# Mutations in a minibinder against an Mrr-like domain protein

The target is the restriction system protein Mrr-like N-terminal domain-containing protein from Verrucomicrobiota.

Target sequence: MTTLHIDSLVALGAAGDFGLPLDTLLADLRRGRHRSLAQPQCEKALRDLADRSLAAPYESELGVARWRITARGRSALAEEGVG

Starting binder sequence: SEERLRKVRKYMEEFLDHISRYYERNGGFISSVKSEINEFERVVASLSEDDVLELIKVLLEVRRNEGKKLPREVFKALFKIAKERLKRLRAAQ

Folding the sequences together gives this model.
Amino acid sequence: MTTLHIDSLVALGAAGDFGLPLDTLLADLRRGRHRSLAQPQCEKALRDLADRSLAAPYESELGVARWRITARGRSALAEEGVG
Amino acid sequence: SEERLRKVRKYMEEFLDHISRYYERNGGFISSVKSEINEFERVVASLSEDDVLELIKVLLEVRRNEGKKLPREVFKALFKIAKERLKRLRAAQ
Repeated sequence: MTTLHIDSLVALGAAGDFGLPLDTLLADLRRGRHRSLAQPQCEKALRDLADRSLAAPYESELGVARWRITARGRSALAEEGVG
Repeated sequence: SEERLRKVRKYMEEFLDHISRYYERNGGFISSVKSEINEFERVVASLSEDDVLELIKVLLEVRRNEGKKLPREVFKALFKIAKERLKRLRAAQ
């Protein structure tokens, strides 16, 4: 996993099962070490994580598209020594 | 409809629980939840007047019943956003 993948999983994990929409995740990552991150790059990172079953999209009660970490994503963070 | 309003209430209850816990975990600073407040603003911007009134109702219920769990600064920020949306909806009539 790249640092962008790890930082995305950390941000999603901090949001719990409610997760985050794309715009919120992007803002969180830009406040960290990804200040110049573009939305398409963030979207690609999320798709990469979903392809690995480490994060998943879902729709909340009002149909807001959100992302949340999976159990496998939490395990992957533990393997990286991120907790 | 009543089904729609139940969805609005469920979203709001989940969001308030989330933002309150996130605020406290990140040291109790309003700046630590800026992205969540921006999310709320985006959600509210797409809502009808009835939806916004229901959100305000839930916000007031949570504040009244569990004031310790909804930090005052978080309440003020969310309430301002909801009130501004309501004003804009009514001005568009």

All structures and binding effects described here are computed predictions, and experiments might show otherwise.

## K7->R, E36->P and E39->K

In the starting design, the initial reference, binder E39 forms a salt bridge with target R66. Binder K7 grazes target E61 and L62, and E36 grazes target L20 and T24. The sequence containing K7->R, E36->P and E39->K is predicted to bind far more loosely. No reliable complex emerges. Lysine may repel target R66 and proline may distort helix 2, but their effects are not separated.

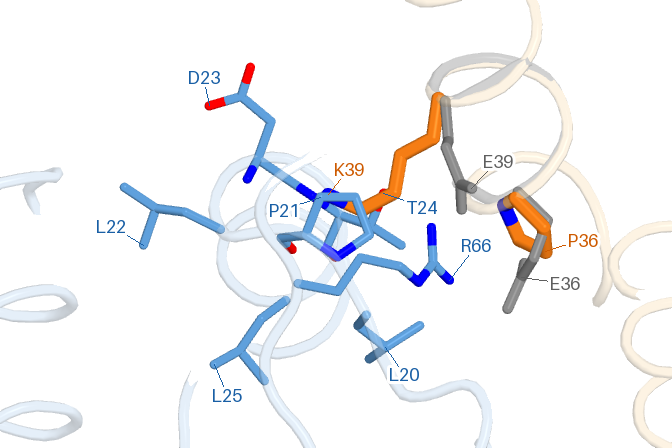
E39->K and E36->P overlaid on the reference pose near target L20, T24 and R66, with old side chains gray, new ones orange and target residues blue. In every panel, a dashed line is a polar contact in that particular model; the text goes by what most predictions agree on, which may be fewer bonds.

## Y11->K

Binder Y11, on helix 1, rests against target L62. Our model suggests that Y11->K hinders recognition of the target. The variant cannot be placed with confidence. An aromatic ring probably covers the nonpolar leucine better than a flexible, charged lysine does.

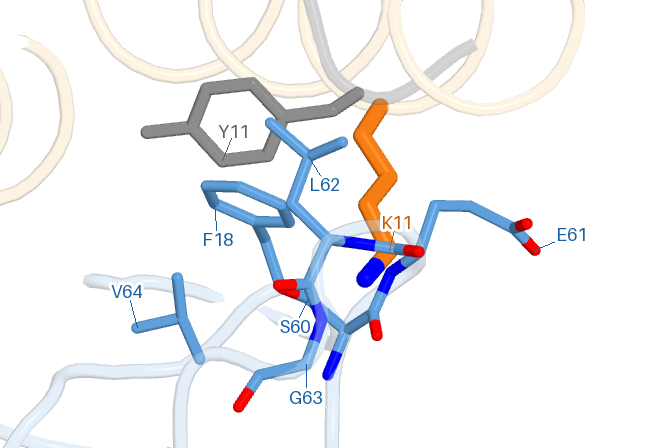
Y11->K overlaid on the reference pose near target F18, E61 and L62.

## R42->N

Binder R42, on helix 2, forms a salt bridge with target D23. The R42->N variant is predicted to associate about as readily as the reference. Asparagine makes no lasting contact, so the bridge appears dispensable here, perhaps because water competes for both charges. The reference keeps R42.

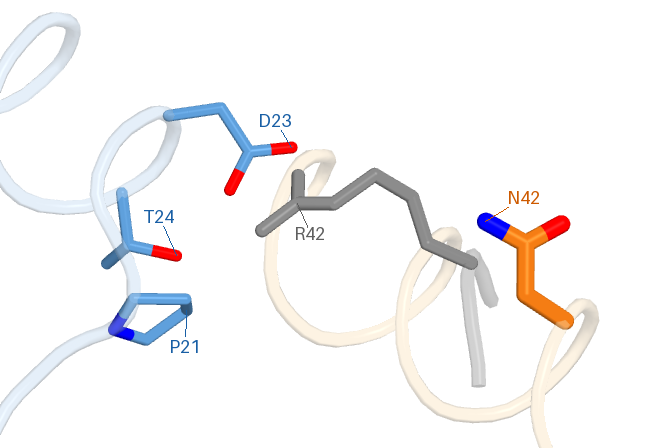
R42->N beside target P21, D23 and T24.

## S35->N

Binder S35, on helix 2, lies against target T24. For predicted binding, S35->N is strongly beneficial, and this variant becomes the reference. Asparagine still meets target T24, while new contacts appear on helix 1: binder Y11 reaches target E61, and binder R21 and Y22 hydrogen-bond to the target backbone at A14 and A15, respectively. The larger side chain may help by adjusting how the whole binder sits.

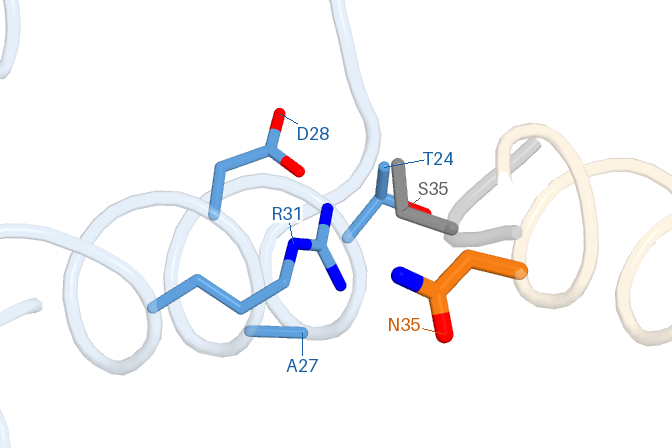
S35->N beside target T24, A27, D28 and R31.

## K10->L, E36->A and E39->R

Binder K10 and E39 form salt bridges with target E61 and R66, respectively, while binder E36 brushes target T24. The sequence containing K10->L, E36->A and E39->R is expected to bind much more loosely than the reference. Its placement is uncertain. Leucine cannot pair with a charge, and the new arginine would face target R66, so either change could be responsible.

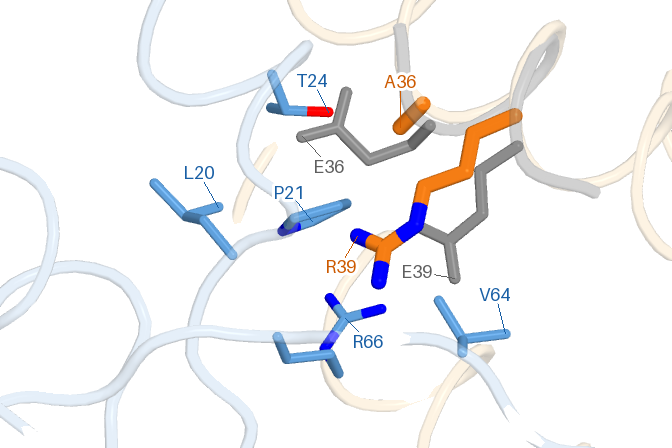
E39->R and E36->A overlaid on the reference pose near target T24, V64 and R66.

## K7->E, K10->R and E39->K

Binder K7 and K10 both contact target E61, and binder E39 pairs with target R66. Our model suggests that K7->E, K10->R and E39->K together severely hinder recognition. No dependable binding mode is found. Position 10 stays positive, but the reversals at 7 and 39 would each bring like charges together, a plausible cause of the loss.

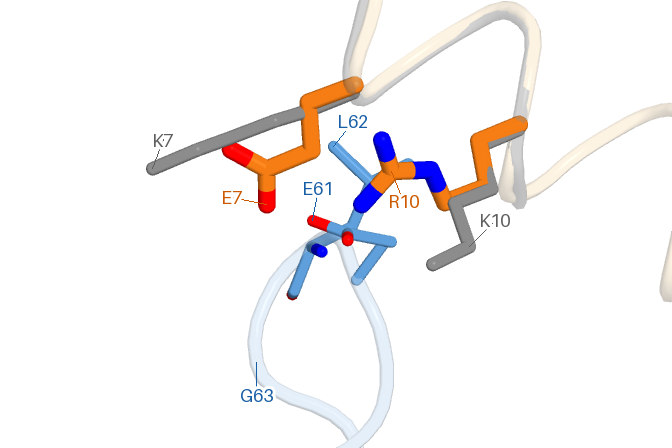
K7->E and K10->R overlaid on the reference pose near target E61, L62 and G63.

## K7->P, N35->S and V43->T

Binder K7 lies against target E61 and N35 against target T24, while binder V43 skims target L62 and V64. The variant with K7->P, N35->S and V43->T is predicted to associate far less readily than the reference. Its contacts cannot be assigned reliably. It undoes the favorable mutation at 35, and proline in helix 1 may add to the cost.

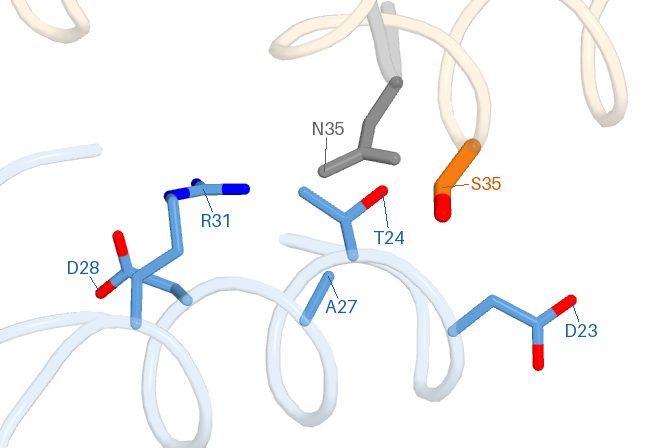
N35->S beside target D23, T24 and D28.

## H18->T, N35->P and Q93->N

Binder H18, on helix 1, contacts target A15 and F18, binder N35 meets target T24, and the binder's terminal Q93 has no stable partner. For modelled binding, H18->T, N35->P and Q93->N are together roughly inconsequential, and the reference stands. Threonine and proline preserve the local packing. Binder Y22 shifts its hydrogen bond from the target backbone at A15 to A11 and reaches target L20, while the backbone of binder S32 bonds to target R31. These adjustments may offset any cost.

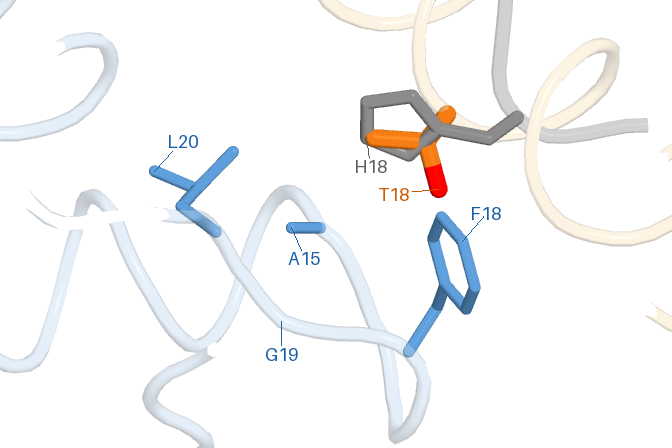
H18->T beside target A15, F18, G19 and L20.

## K10->R, Y22->N and N35->L

Binder Y22 covers target A14 and A15 and hydrogen-bonds to the latter's backbone. Binder K10 pairs with target E61, and N35 touches target T24. The sequence containing K10->R, Y22->N and N35->L is computed to bind far more loosely. Arginine and leucine keep their neighbors, but the salt bridge disappears, binder N22 disengages, and binder Y11 loses target E61. Weaker anchoring along helix 1 is a likely explanation.

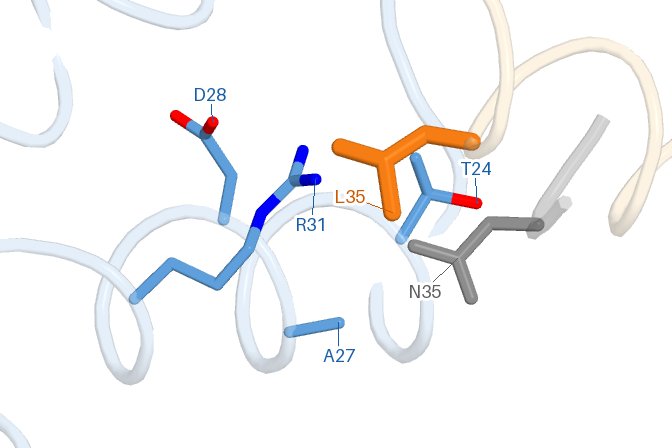
N35->L beside target T24, A27, D28 and R31.

## K10->Y, F15->L and H18->S

Binder F15 and H18 both press on target F18, with the histidine also touching target A15, and binder K10 pairs with target E61. Our model suggests that K10->Y, F15->L and H18->S greatly hinder recognition. Tyrosine and serine find no stable partners, and leucine scarcely reaches target F18. Binder Y22 moves from target A14 and A15 to L20 and D28. Thinner packing around the target phenylalanine and the lost salt bridge may both contribute.

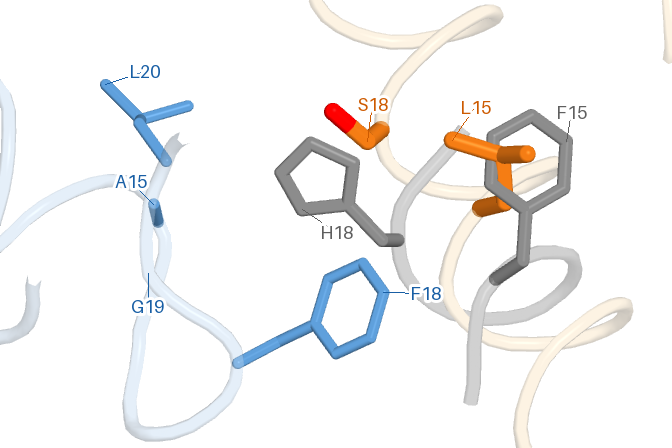
H18->S and F15->L beside target A15, F18 and L20.

## F15->V, E36->D and R42->Q

Binder F15 contacts target F18, E36 grazes target T24, and R42 pairs with target D23. The variant with F15->V, E36->D and R42->Q is expected to associate much less readily than the reference. It adopts no convincing orientation. Because the bridge at 42 appeared dispensable earlier, suspicion falls on the lost ring at 15, although valine and aspartate could also weaken their helices.

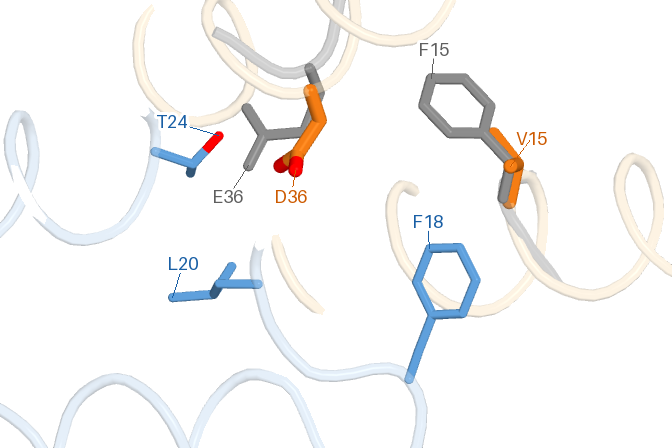
F15->V and E36->D beside target F18, L20 and T24.

## Y22->R, K68->V and A82->L

Binder Y22 sits on target A14 and A15, whereas binder K68, in a loop, and A82, on helix 4, make no persistent target contact. For predicted binding, the combination of Y22->R, K68->V and A82->L is beneficial, and all three enter the reference. Arginine lies along target L20 and forms a salt bridge with target D28. This may outweigh its closeness to the positive target R31 and the lost contacts of binder H18 and R21 with target A15 and A14.

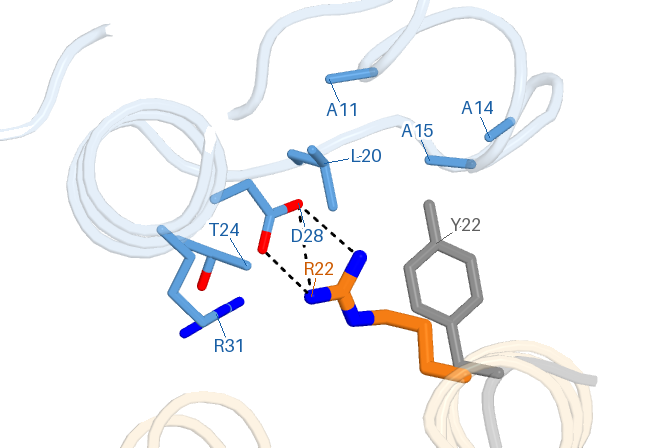
Y22->R among target A14, A15, L20, D28 and R31.

## R22->Y

Binder R22, which engages target L20 and D28, reverts alone to tyrosine. The sequence containing R22->Y is predicted to bind far more loosely. Tyrosine touches target L20 and T24 and hydrogen-bonds to target R31, and binder E36 gains polar contacts with target T24 and R66. However, the bridge to target D28 is gone, and binder Y11 leaves target F18 and E61. The reversion isolates arginine as important in this background, probably through its charge pairing.

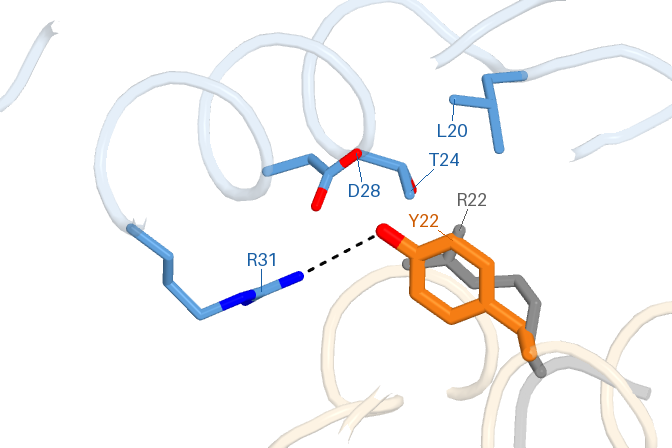
R22->Y beside target L20, T24, D28 and R31.

## N26->L, L55->A and F79->K

Binder N26, L55 and F79, on helices 1, 3 and 4, have no stable contact with the target. Our model suggests that N26->L, L55->A and F79->K together enhance recognition, and the variant becomes the reference. The new leucine only just reaches target R31, and binder V8 now meets target L62. These small changes do not clearly explain the gain.

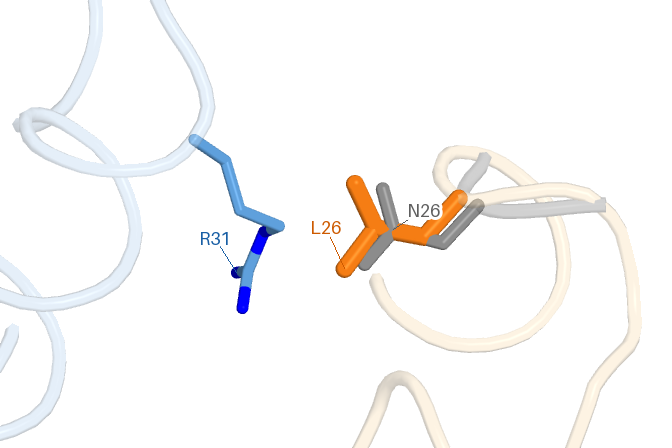
N26->L beside target R31.

## R22->M, L26->T and E39->V

Binder R22 pairs with target D28, L26 brushes target R31, and E39 contacts target V64 while pairing with target R66. The variant with R22->M, L26->T and E39->V is modelled as associating far less readily than the reference. Methionine settles on target T24 and valine on target P21, while threonine has no lasting partner. New contacts from binder Y11 and E36 apparently cannot replace the lost charge pairs.

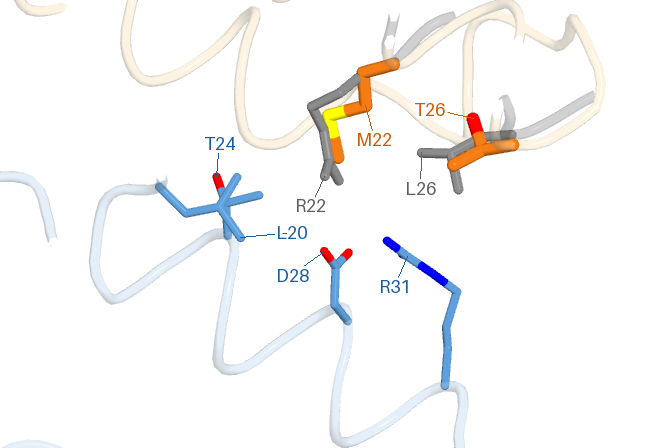
R22->M and L26->T beside target L20, T24, D28 and R31.

## H18->T, N35->P and A77->V

Binder H18 now hydrogen-bonds to target R66 as well as touching target F18. Binder N35 bonds to the target backbone at D23 and touches target T24, while binder A77, on helix 4, has no steady partner. For predicted binding, H18->T, N35->P and A77->V are together harmful. Threonine and proline keep the packing but lose those hydrogen bonds, while binder L26 and S32 gain contact with target R31. The same pair was tolerated in a reference lacking the bonds, which may explain the difference, although A77->V could also contribute.

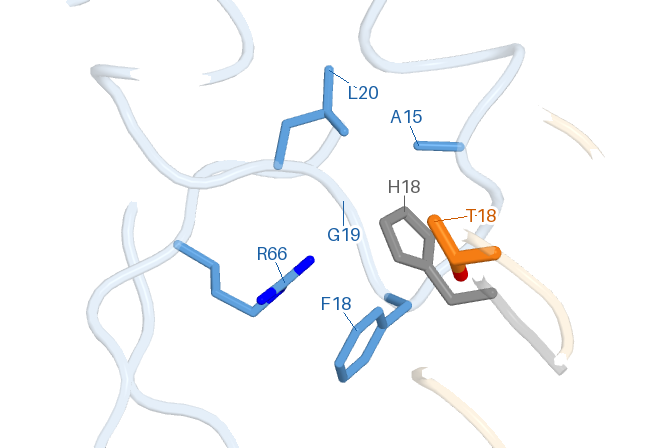
H18->T beside target A15, F18 and R66.

## The final design

The best design carries Y22->R, N26->L, S35->N, L55->A, K68->V, F79->K and A82->L. Its predicted binding is far better than that of the starting design, and its interface is modelled with confidence.

Final binder sequence: SEERLRKVRKYMEEFLDHISRRYERLGGFISSVKNEINEFERVVASLSEDDVLEAIKVLLEVRRNEGVKLPREVFKALKKILKERLKRLRAAQ

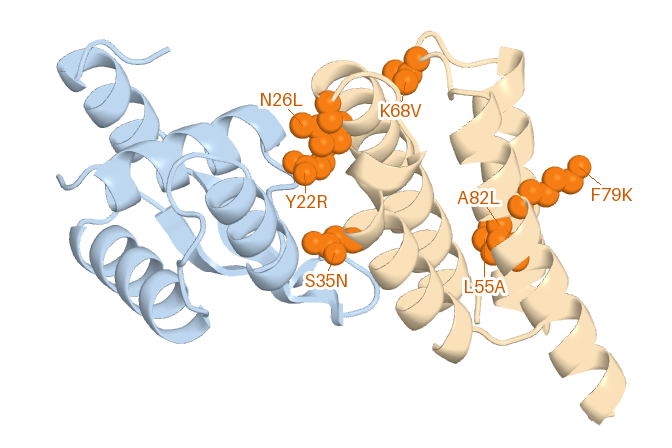
The whole final complex, with the target pale blue, the binder pale orange and side chains that differ from the start as orange spheres.

## What this target wants from a binder

The predictions favor an interface carried by binder helices 1 and 2. Single mutations give the clearest support to arginine at 22, reaching across target L20 to D28, asparagine at 35, against target D23 and T24, and tyrosine at 11, against target F18, E61 and L62.

Combined mutations suggest, less directly, keeping glutamate at binder position 39 opposite target R66, lysines at 7 and 10 beside target E61, and the rings of binder F15 and H18 around target F18. The salt bridge from binder R42 appears optional, at least in the starting design.

The predictions disfavor lysine at binder position 11 and a return to tyrosine at 22 or serine at 35. Every variant that replaces binder E39 or shrinks F15 also fares much worse, though always alongside other mutations. Proline in the interface helices calls for caution: variants carrying it at 7 or 36 fare poorly, and at 35 it is tolerated in one setting but accompanies a loss in another.